User: The target is a MarR family winged helix-turn-helix transcriptional regulator from Pseudomonas.

Target sequence: MFDLQNIGTQQTAMEAFFFGYQAFTAKADEMLARRGLSRVHHRILFFIGKYPGLSMKQLLGYLGVSKQALNTPLRQLLEMDLVESLAAEDDKRKRLLGLTREGAKLELALRREQAKLLQRAFGEAGEAAVEGWLRVNQALGRAHQAATVQE

Starting minibinder: MTFAERRRRPVSVWVYQRADELRERVRRSGSGEVTAEDVRYFRRELRQANPAFDVSDEAMAEIAREVLAE

This is the structural model for those sequences.
């Protein structure tokens, strides 16, 4: 039985989270690095793929970065033909972002590798542990999002 | 190029990214084919992502079948 206020339990949780995340990202980082890409490119591909027609303003909001920090990695993805820019139908000056087929292939390949690790870990841990893991991580995510909005 | 033709490519790419979910749904239904329920599900998900990219049932079914065949 875990004592949730025990410092040893908290330190164990911090280490498990750190090493788990390292394992979770390791293969995707390797795949990205082979293409000269980094985690920021992965995040860009993820949000553009999730929200077809994403505007630059919306992308900046999701990433939480400055336009200067986004410009170079986004340009790289456009030049590599992994992302495309589309004119909005109601305003040809407004640019909407989409994945190309090759960009979607890369993002899906990255996601599949991460899913393989999760599938093995979830199978080892069991259903109850997965539910607990989801609840804990969703609570952390809500707390972070609330603190970011307050600042 | 028509408005519908311009939307089809982004939607096709969007569904392609969700190919694993599509194949899982088809497998679970036992039909081996894209069903009307699958079409309604993916259209609902797409509308939540960006309603400006909504497509007809017929277009979504065609796109889903193309993705499933890959």
């Amino acid at each position: 039985m875990f004592d949730l206020q025990n410092i040893g339990t908290q330190q164990t949780a911090m280490e498990a989270f750190f090493f788990g995340y390292q394992a979770f990202t390791a293969k995707a980082d390797e795949m990205l690095a082979r293409r000269g890409l980094s985690r920021v490119h992965h995040r860009i591909l993820f949000f553009i793929g999730k929200y077809p027609g994403l505007s630059m303003k919306q992308l900046l909001g999701y990433l939480g970065v400055s336009k200067q920090a986004l410009n170079t990695p986004l340009r790289q993805l456009l030049e590599m033909d992994l992302v495309e820019s589309l004119a909005a139908e109601d305003d040809k000056r407004k640019r909407l972002l989409g994945l190309t087929r090759e960009g979607a292939k890369l993002e899906l390949a990255l996601r599949r590798e991460q899913a393989k690790l999760l599938q093995r870990a979830f199978g080892e841990a069991g259903e109850a542990a997965v539910e607990g893991w989801l609840r804990v991580n969703q609570a952390l995510g809500r707390a972070h999002q609330a603190a970011t909005v307050q600042e | 190029m028509t408005f519908a033709e311009r939307r089809r490519r982004p939607v096709s790419v969007w569904v392609y990214q969700r190919a694993d979910e599509l194949r899982e749904r088809v497998r679970r239904s036992g039909s081996g084919e894209v069903t009307a329920e699958d079409v309604r599900y993916f259209r609902r998900e797409l509308r939540q992502a960006n309603p400006a990219f909504d497509v007809s049932d017929e277009a979504m079914a065609e796109i889903a079948r193309e993705v499933l065949a890959e």

Expert: Every gain, loss or lack of effect described here, like every structure, is a computed estimate rather than a measurement.

User: What do the binder mutations V13I and A59L do in the first step?

Expert: The pair is computed to be favorable and becomes the baseline. In helix 1, I13 rests against the target's L99 and T100, as valine does, while position 59 in helix 3 makes no consistent contact either way. Isoleucine's extra carbon may fill the interface better, but neither mutation is tested alone.

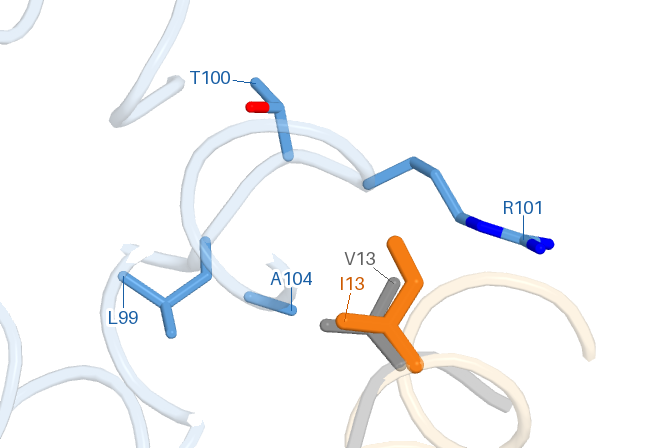
V13I beside target L99, T100, R101 and A104, with the old side chain gray, the new one orange and target residues blue. In every panel, a dashed line is a polar contact in that particular model; the discussion ignores those that don't recur across predictions.

User: What about A49K, in helix 2?

Expert: It is predicted to be severely damaging, so alanine stays. A49 sits against the target's Y51, whereas the lysine variant has no reliable placement. A long, charged side chain may fit poorly beside that aromatic ring.

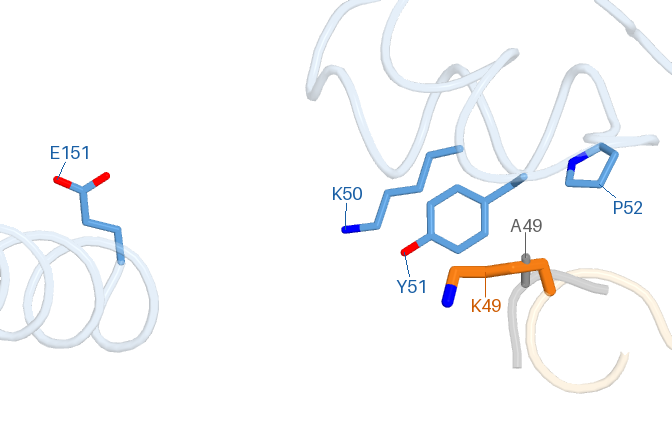
A49K with target K50, Y51, P52 and E151.

User: How does Q17I fare in helix 1?

Expert: It is far inferior by the score and is dropped. Q17 touches target G49 and A104, hydrogen-bonds to E107 and makes a backbone hydrogen bond with R111. Isoleucine's side chain cannot hydrogen-bond, which may be why the binder's position becomes uncertain in this background.

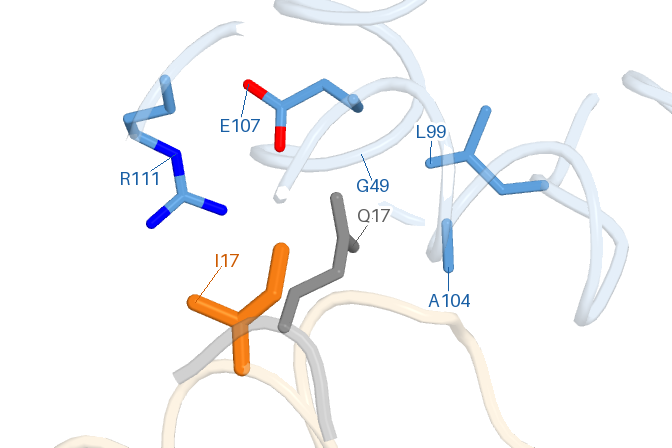
Q17I overlaid on the baseline pose, with target G49, L99, A104, E107 and R111.

User: And R18Q together with E70R?

Expert: This step is computed to be strongly unfavorable, and the baseline stands. R18 in helix 1 only grazes target G49 and K50, but the binder's terminal E70 forms a salt bridge with target R101. The variant has no dependable pose. Reversing that charge is a plausible cause, though R18Q may contribute.

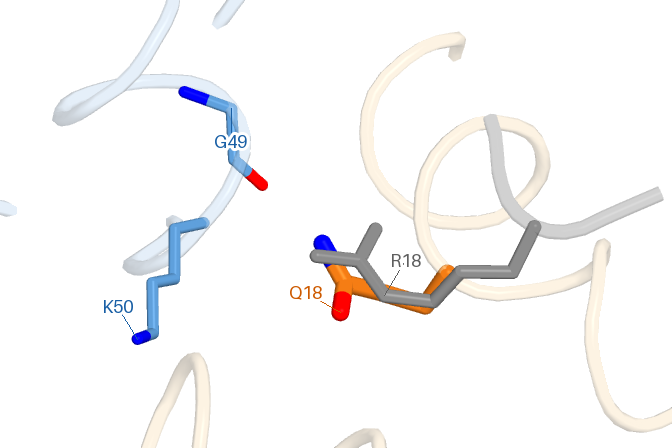
R18Q overlaid on the baseline pose, with target G49 and K50.

User: What happens with Q48M, in helix 2?

Expert: It is predicted to be very damaging and is discarded. Q48 merely brushes the target's E151, yet with methionine the binder cannot be placed with confidence. The contacts do not explain so large an effect.

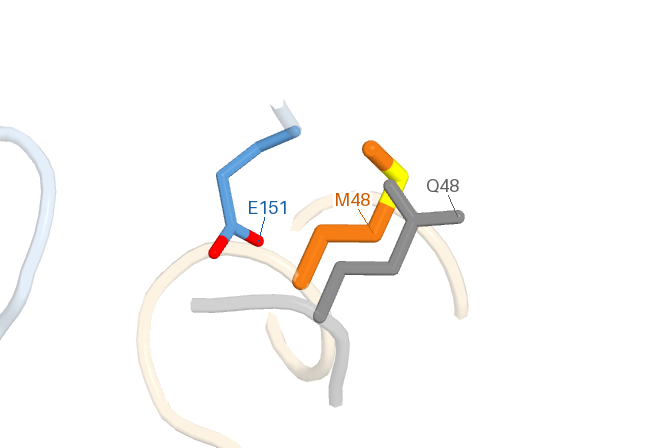
Q48M overlaid on the baseline pose, with target E151.

User: What does A49E do?

Expert: The variant is far inferior by the score, so A49 remains. Alanine's contact with target Y51 gives way to an uncertain pose. Since both lysine and glutamate fare badly, the problem may be charge of either sign at this spot.

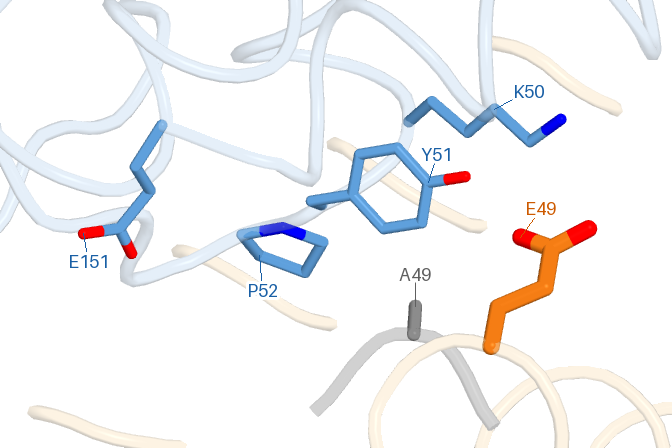
A49E with target K50, Y51, P52 and E151.

User: How about R9Y with Q48I?

Expert: Together they are computed to be unfavorable, and neither is kept. Tyrosine cannot reproduce the salt bridge from R9 in helix 1 to target E84, and isoleucine replaces a glutamine that skims target E151. The resulting pose is unreliable, and either mutation could be responsible.

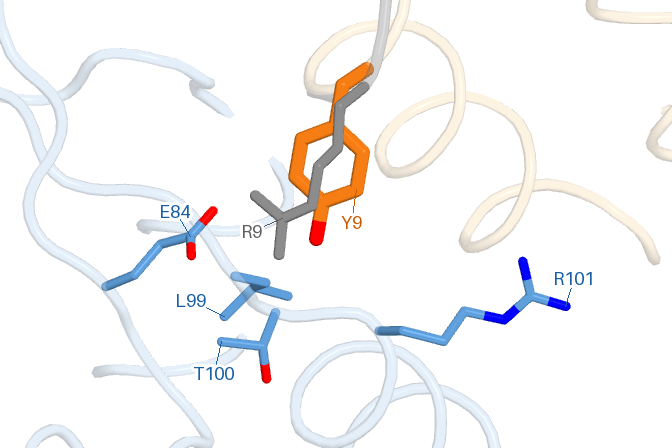
R9Y with target E84, L99, T100 and R101.

User: What comes of A19Q, in helix 1?

Expert: It is predicted to be highly advantageous and joins the baseline. A19 has no lasting contact, while Q19 reaches the target's L108, probably because its longer side chain can lie against the leucine. A close approach between two positive charges, binder R23 and target R112, also disappears, which may help.

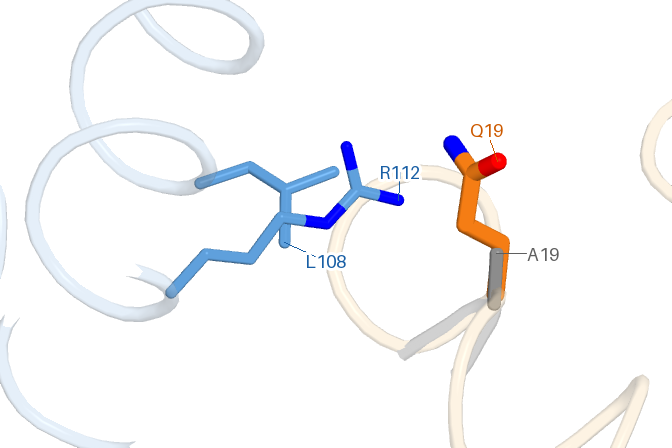
A19Q with target L108 and R112.

User: And F3W, near the start of that helix?

Expert: Tryptophan is superior by the score and is carried forward. Both rings lean on E89 in a target loop, and binder R6 now gains a hydrogen bond to the backbone of target A88. The larger ring may help seat this end of the helix.

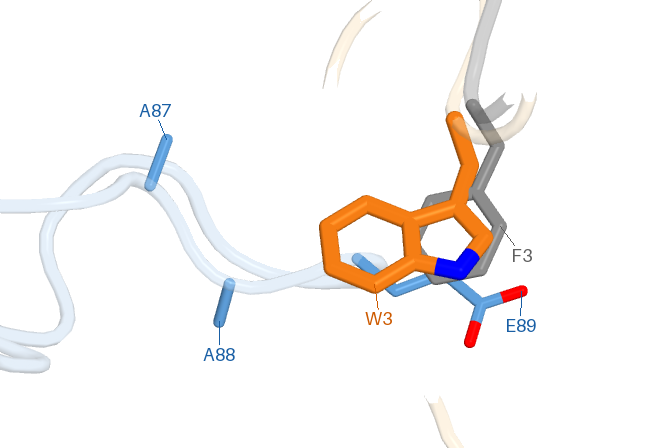
F3W with target A87, A88 and E89.

User: What if I13V is combined with Y16W?

Expert: That is predicted to be damaging, so I13 and Y16 stay. V13 keeps target L99 and T100 but loses R101, while W16 meets the same target residues as tyrosine: R101, A104, K105 and L108. Target L86 trades its contact with binder P10 for one with W3. A preference for isoleucine would fit the first step, but neither step isolates it.

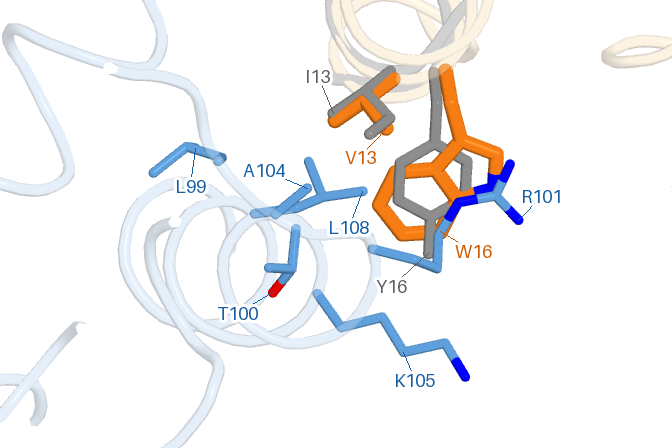
Y16W and I13V with target L99, T100, R101, A104, K105 and L108.

User: How do P10L, Q17I and F53M fare together?

Expert: The trio is computed to be favorable and forms the new baseline. L10 keeps proline's contact with target L86 and may make a more regular helix. I17 still touches target G49 and A104 but lacks the hydrogen bond to E107. In the binder's loop, M53 retains target P52 and gives up G53 and L86.

Elsewhere, binder W3 gains a hydrogen bond to target E89 and a contact with L96. Binder R6 reaches target L86 but loses its bond to A88, and binder I13 leaves target T100. Q17I alone is strongly unfavorable on an earlier baseline, so its effect seems to depend on the surrounding sequence, and no single mutation can take the credit.

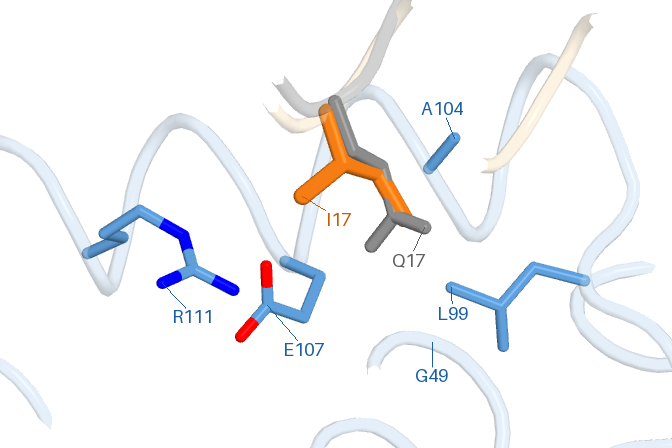
Q17I with target G49, L99, A104, E107 and R111.

User: What about R6N and D20K, both in helix 1?

Expert: This variant is inferior by the score and is set aside. N6 still meets target L86 but loses arginine's packing and backbone hydrogen bond at A87. K20 forfeits the salt bridge to target R112, as expected for a charge reversal. Binder I13, W14 and Q19 also lose contacts with target A104, K50 and L108, respectively, suggesting a wider loosening.

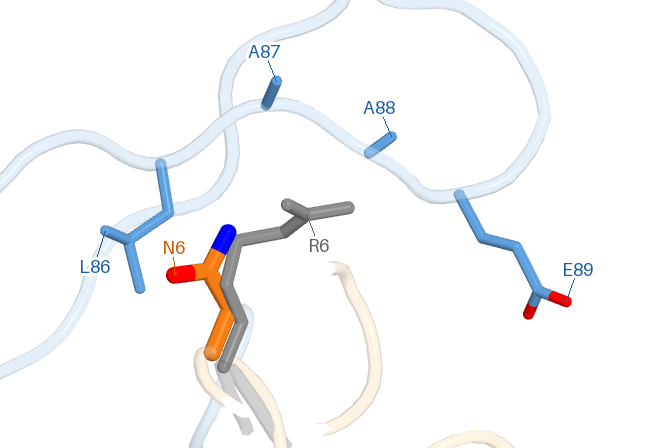
R6N with target L86, A87, A88 and E89.

User: How does A49L compare?

Expert: It is predicted to be tolerated, with essentially no change, and the baseline keeps alanine. Leucine touches target P52 as well as Y51, while binder L46 gains target P52 and binder M53 gains target G53. There seems to be room for a larger nonpolar group, though the added contacts bring no clear benefit.

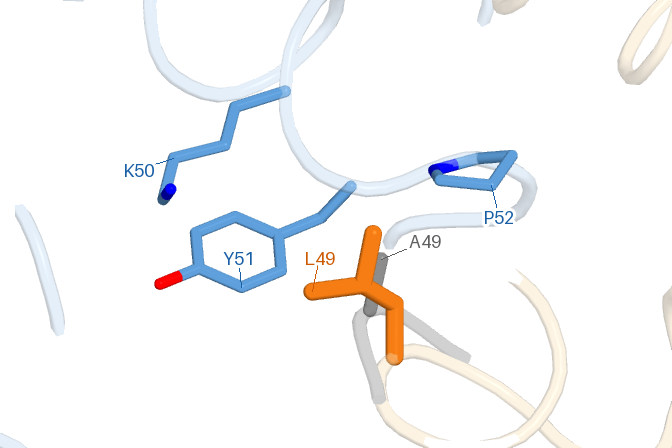
A49L with target K50, Y51 and P52.

User: What do D20E, N50D and E70L do?

Expert: The combination is computed to be unfavorable and is not adopted. E20 preserves the salt bridge to target R112 and adds packing there. However, loop residue D50 lacks the amide with which asparagine donates a hydrogen bond to the backbone of target P52, and L70 cannot form the salt bridge to target R101. Those two losses are the likelier causes.

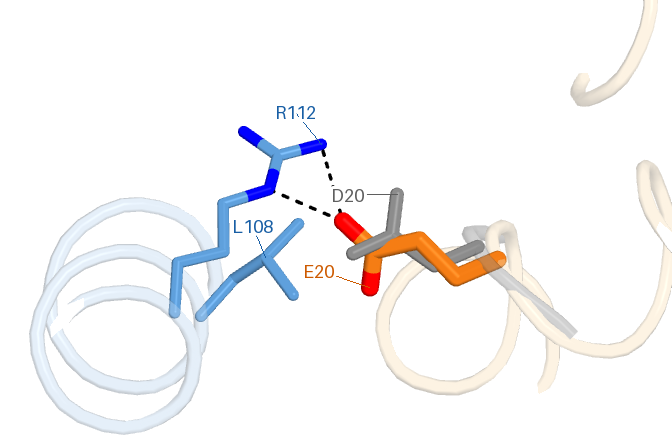
D20E with target L108 and R112.

User: And a step with R6I, R9S and E70K?

Expert: It is predicted to be damaging, leaving the baseline as it is. I6 lies against target L86 and A88 without arginine's hydrogen bond to A87. S9 and K70 lose the salt bridges to target E84 and R101, and binder W3 parts from target E89. These losses probably outweigh a new backbone hydrogen bond between binder I17 and target R111.

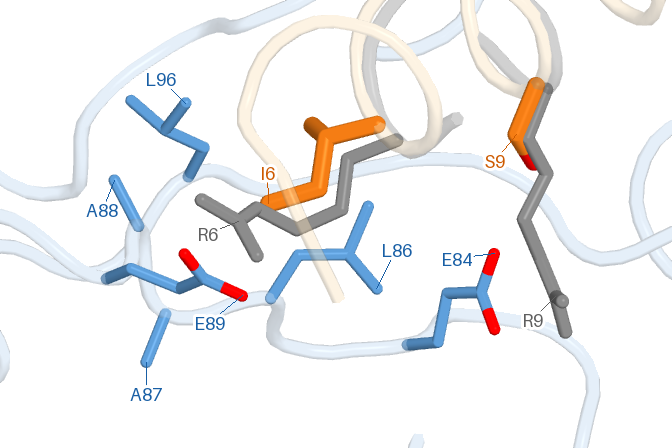
R6I and R9S with target E84, L86, A87, A88, E89 and L96.

User: What follows from R6V, L10E and L46Q?

Expert: The result is far inferior by the score, and all three are dropped. V6 loses target A87 and hardly reaches L86. E10 replaces a nonpolar contact on target L86 with a negative charge near E84, a likely repulsion, and binder I13 loses target L99. Position 46 in helix 2 only grazes target P52 in either form.

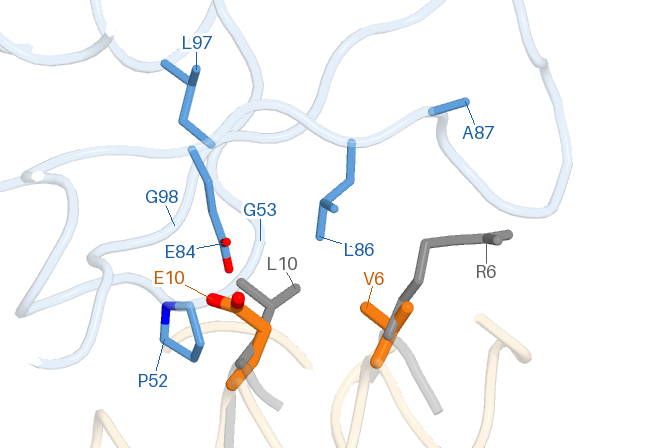
L10E and R6V with target P52, G53, E84, L86, A87, L97 and G98.

User: What is the effect of W3V?

Expert: It is computed to be about neutral, and W3 stays. Tryptophan touches target A88, E89 and L96 and hydrogen-bonds to E89. Valine keeps only E89, through packing and a backbone hydrogen bond, and binder R6 loses its packing against target A87. A large ring appears dispensable in this background.

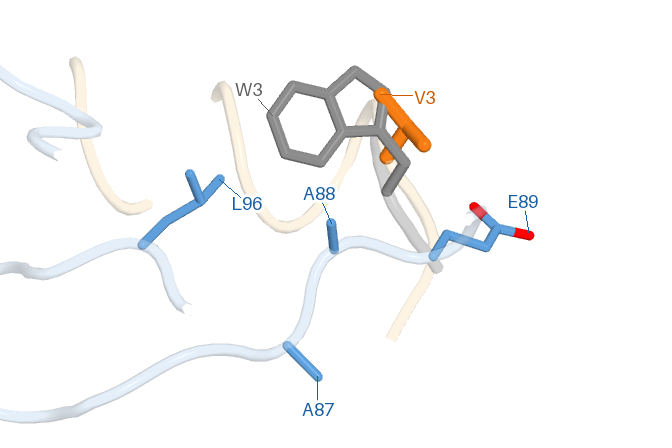
W3V with target A87, A88, E89 and L96.

User: Which design is best overall?

Expert: The baseline carrying F3W, P10L, V13I, Q17I, A19Q, F53M and A59L is far superior to the start by the score, and its interface is predicted with confidence.

Its sequence: MTWAERRRRLVSIWVYIRQDELRERVRRSGSGEVTAEDVRYFRRELRQANPAMDVSDELMAEIAREVLAE

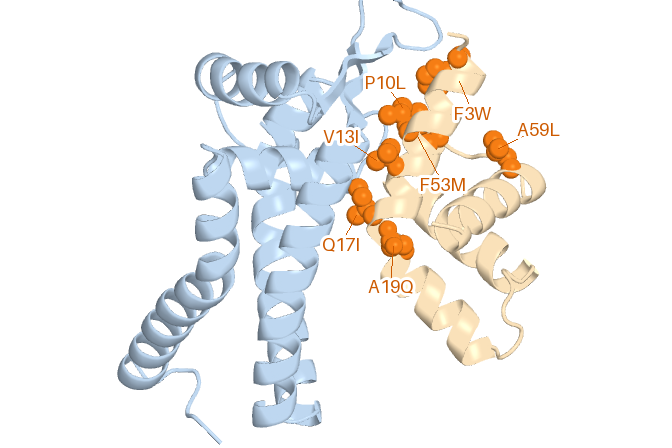
The whole final complex, with the target pale blue, the binder pale orange and side chains that differ from the start as orange spheres.

User: What does this target want from a binder?

Expert: The predictions favor an interface carried by helix 1 with a largely nonpolar center: binder L10 on target L86, I13 on L99 and A104, and Y16 along the target helix from R101 to L108. Glutamine at binder position 19, reaching target L108, gives the largest isolated gain. Position 3 accepts tryptophan or valine, while isoleucine at 17 is favored only alongside other mutations.

Around that center, the favored designs pair binder R9, D20 and E70 with the opposite charges of target E84, R112 and R101. Binder R6, W14 and N50 hydrogen-bond to the target backbone at A87, K50 and P52, though none of these anchors is tested alone. Near target Y51 and P52, binder positions 49 and 53 suit nonpolar side chains. The predictions argue against charge at binder position 49, methionine at 48, and combinations that put an acid at 10 or remove the polar anchors.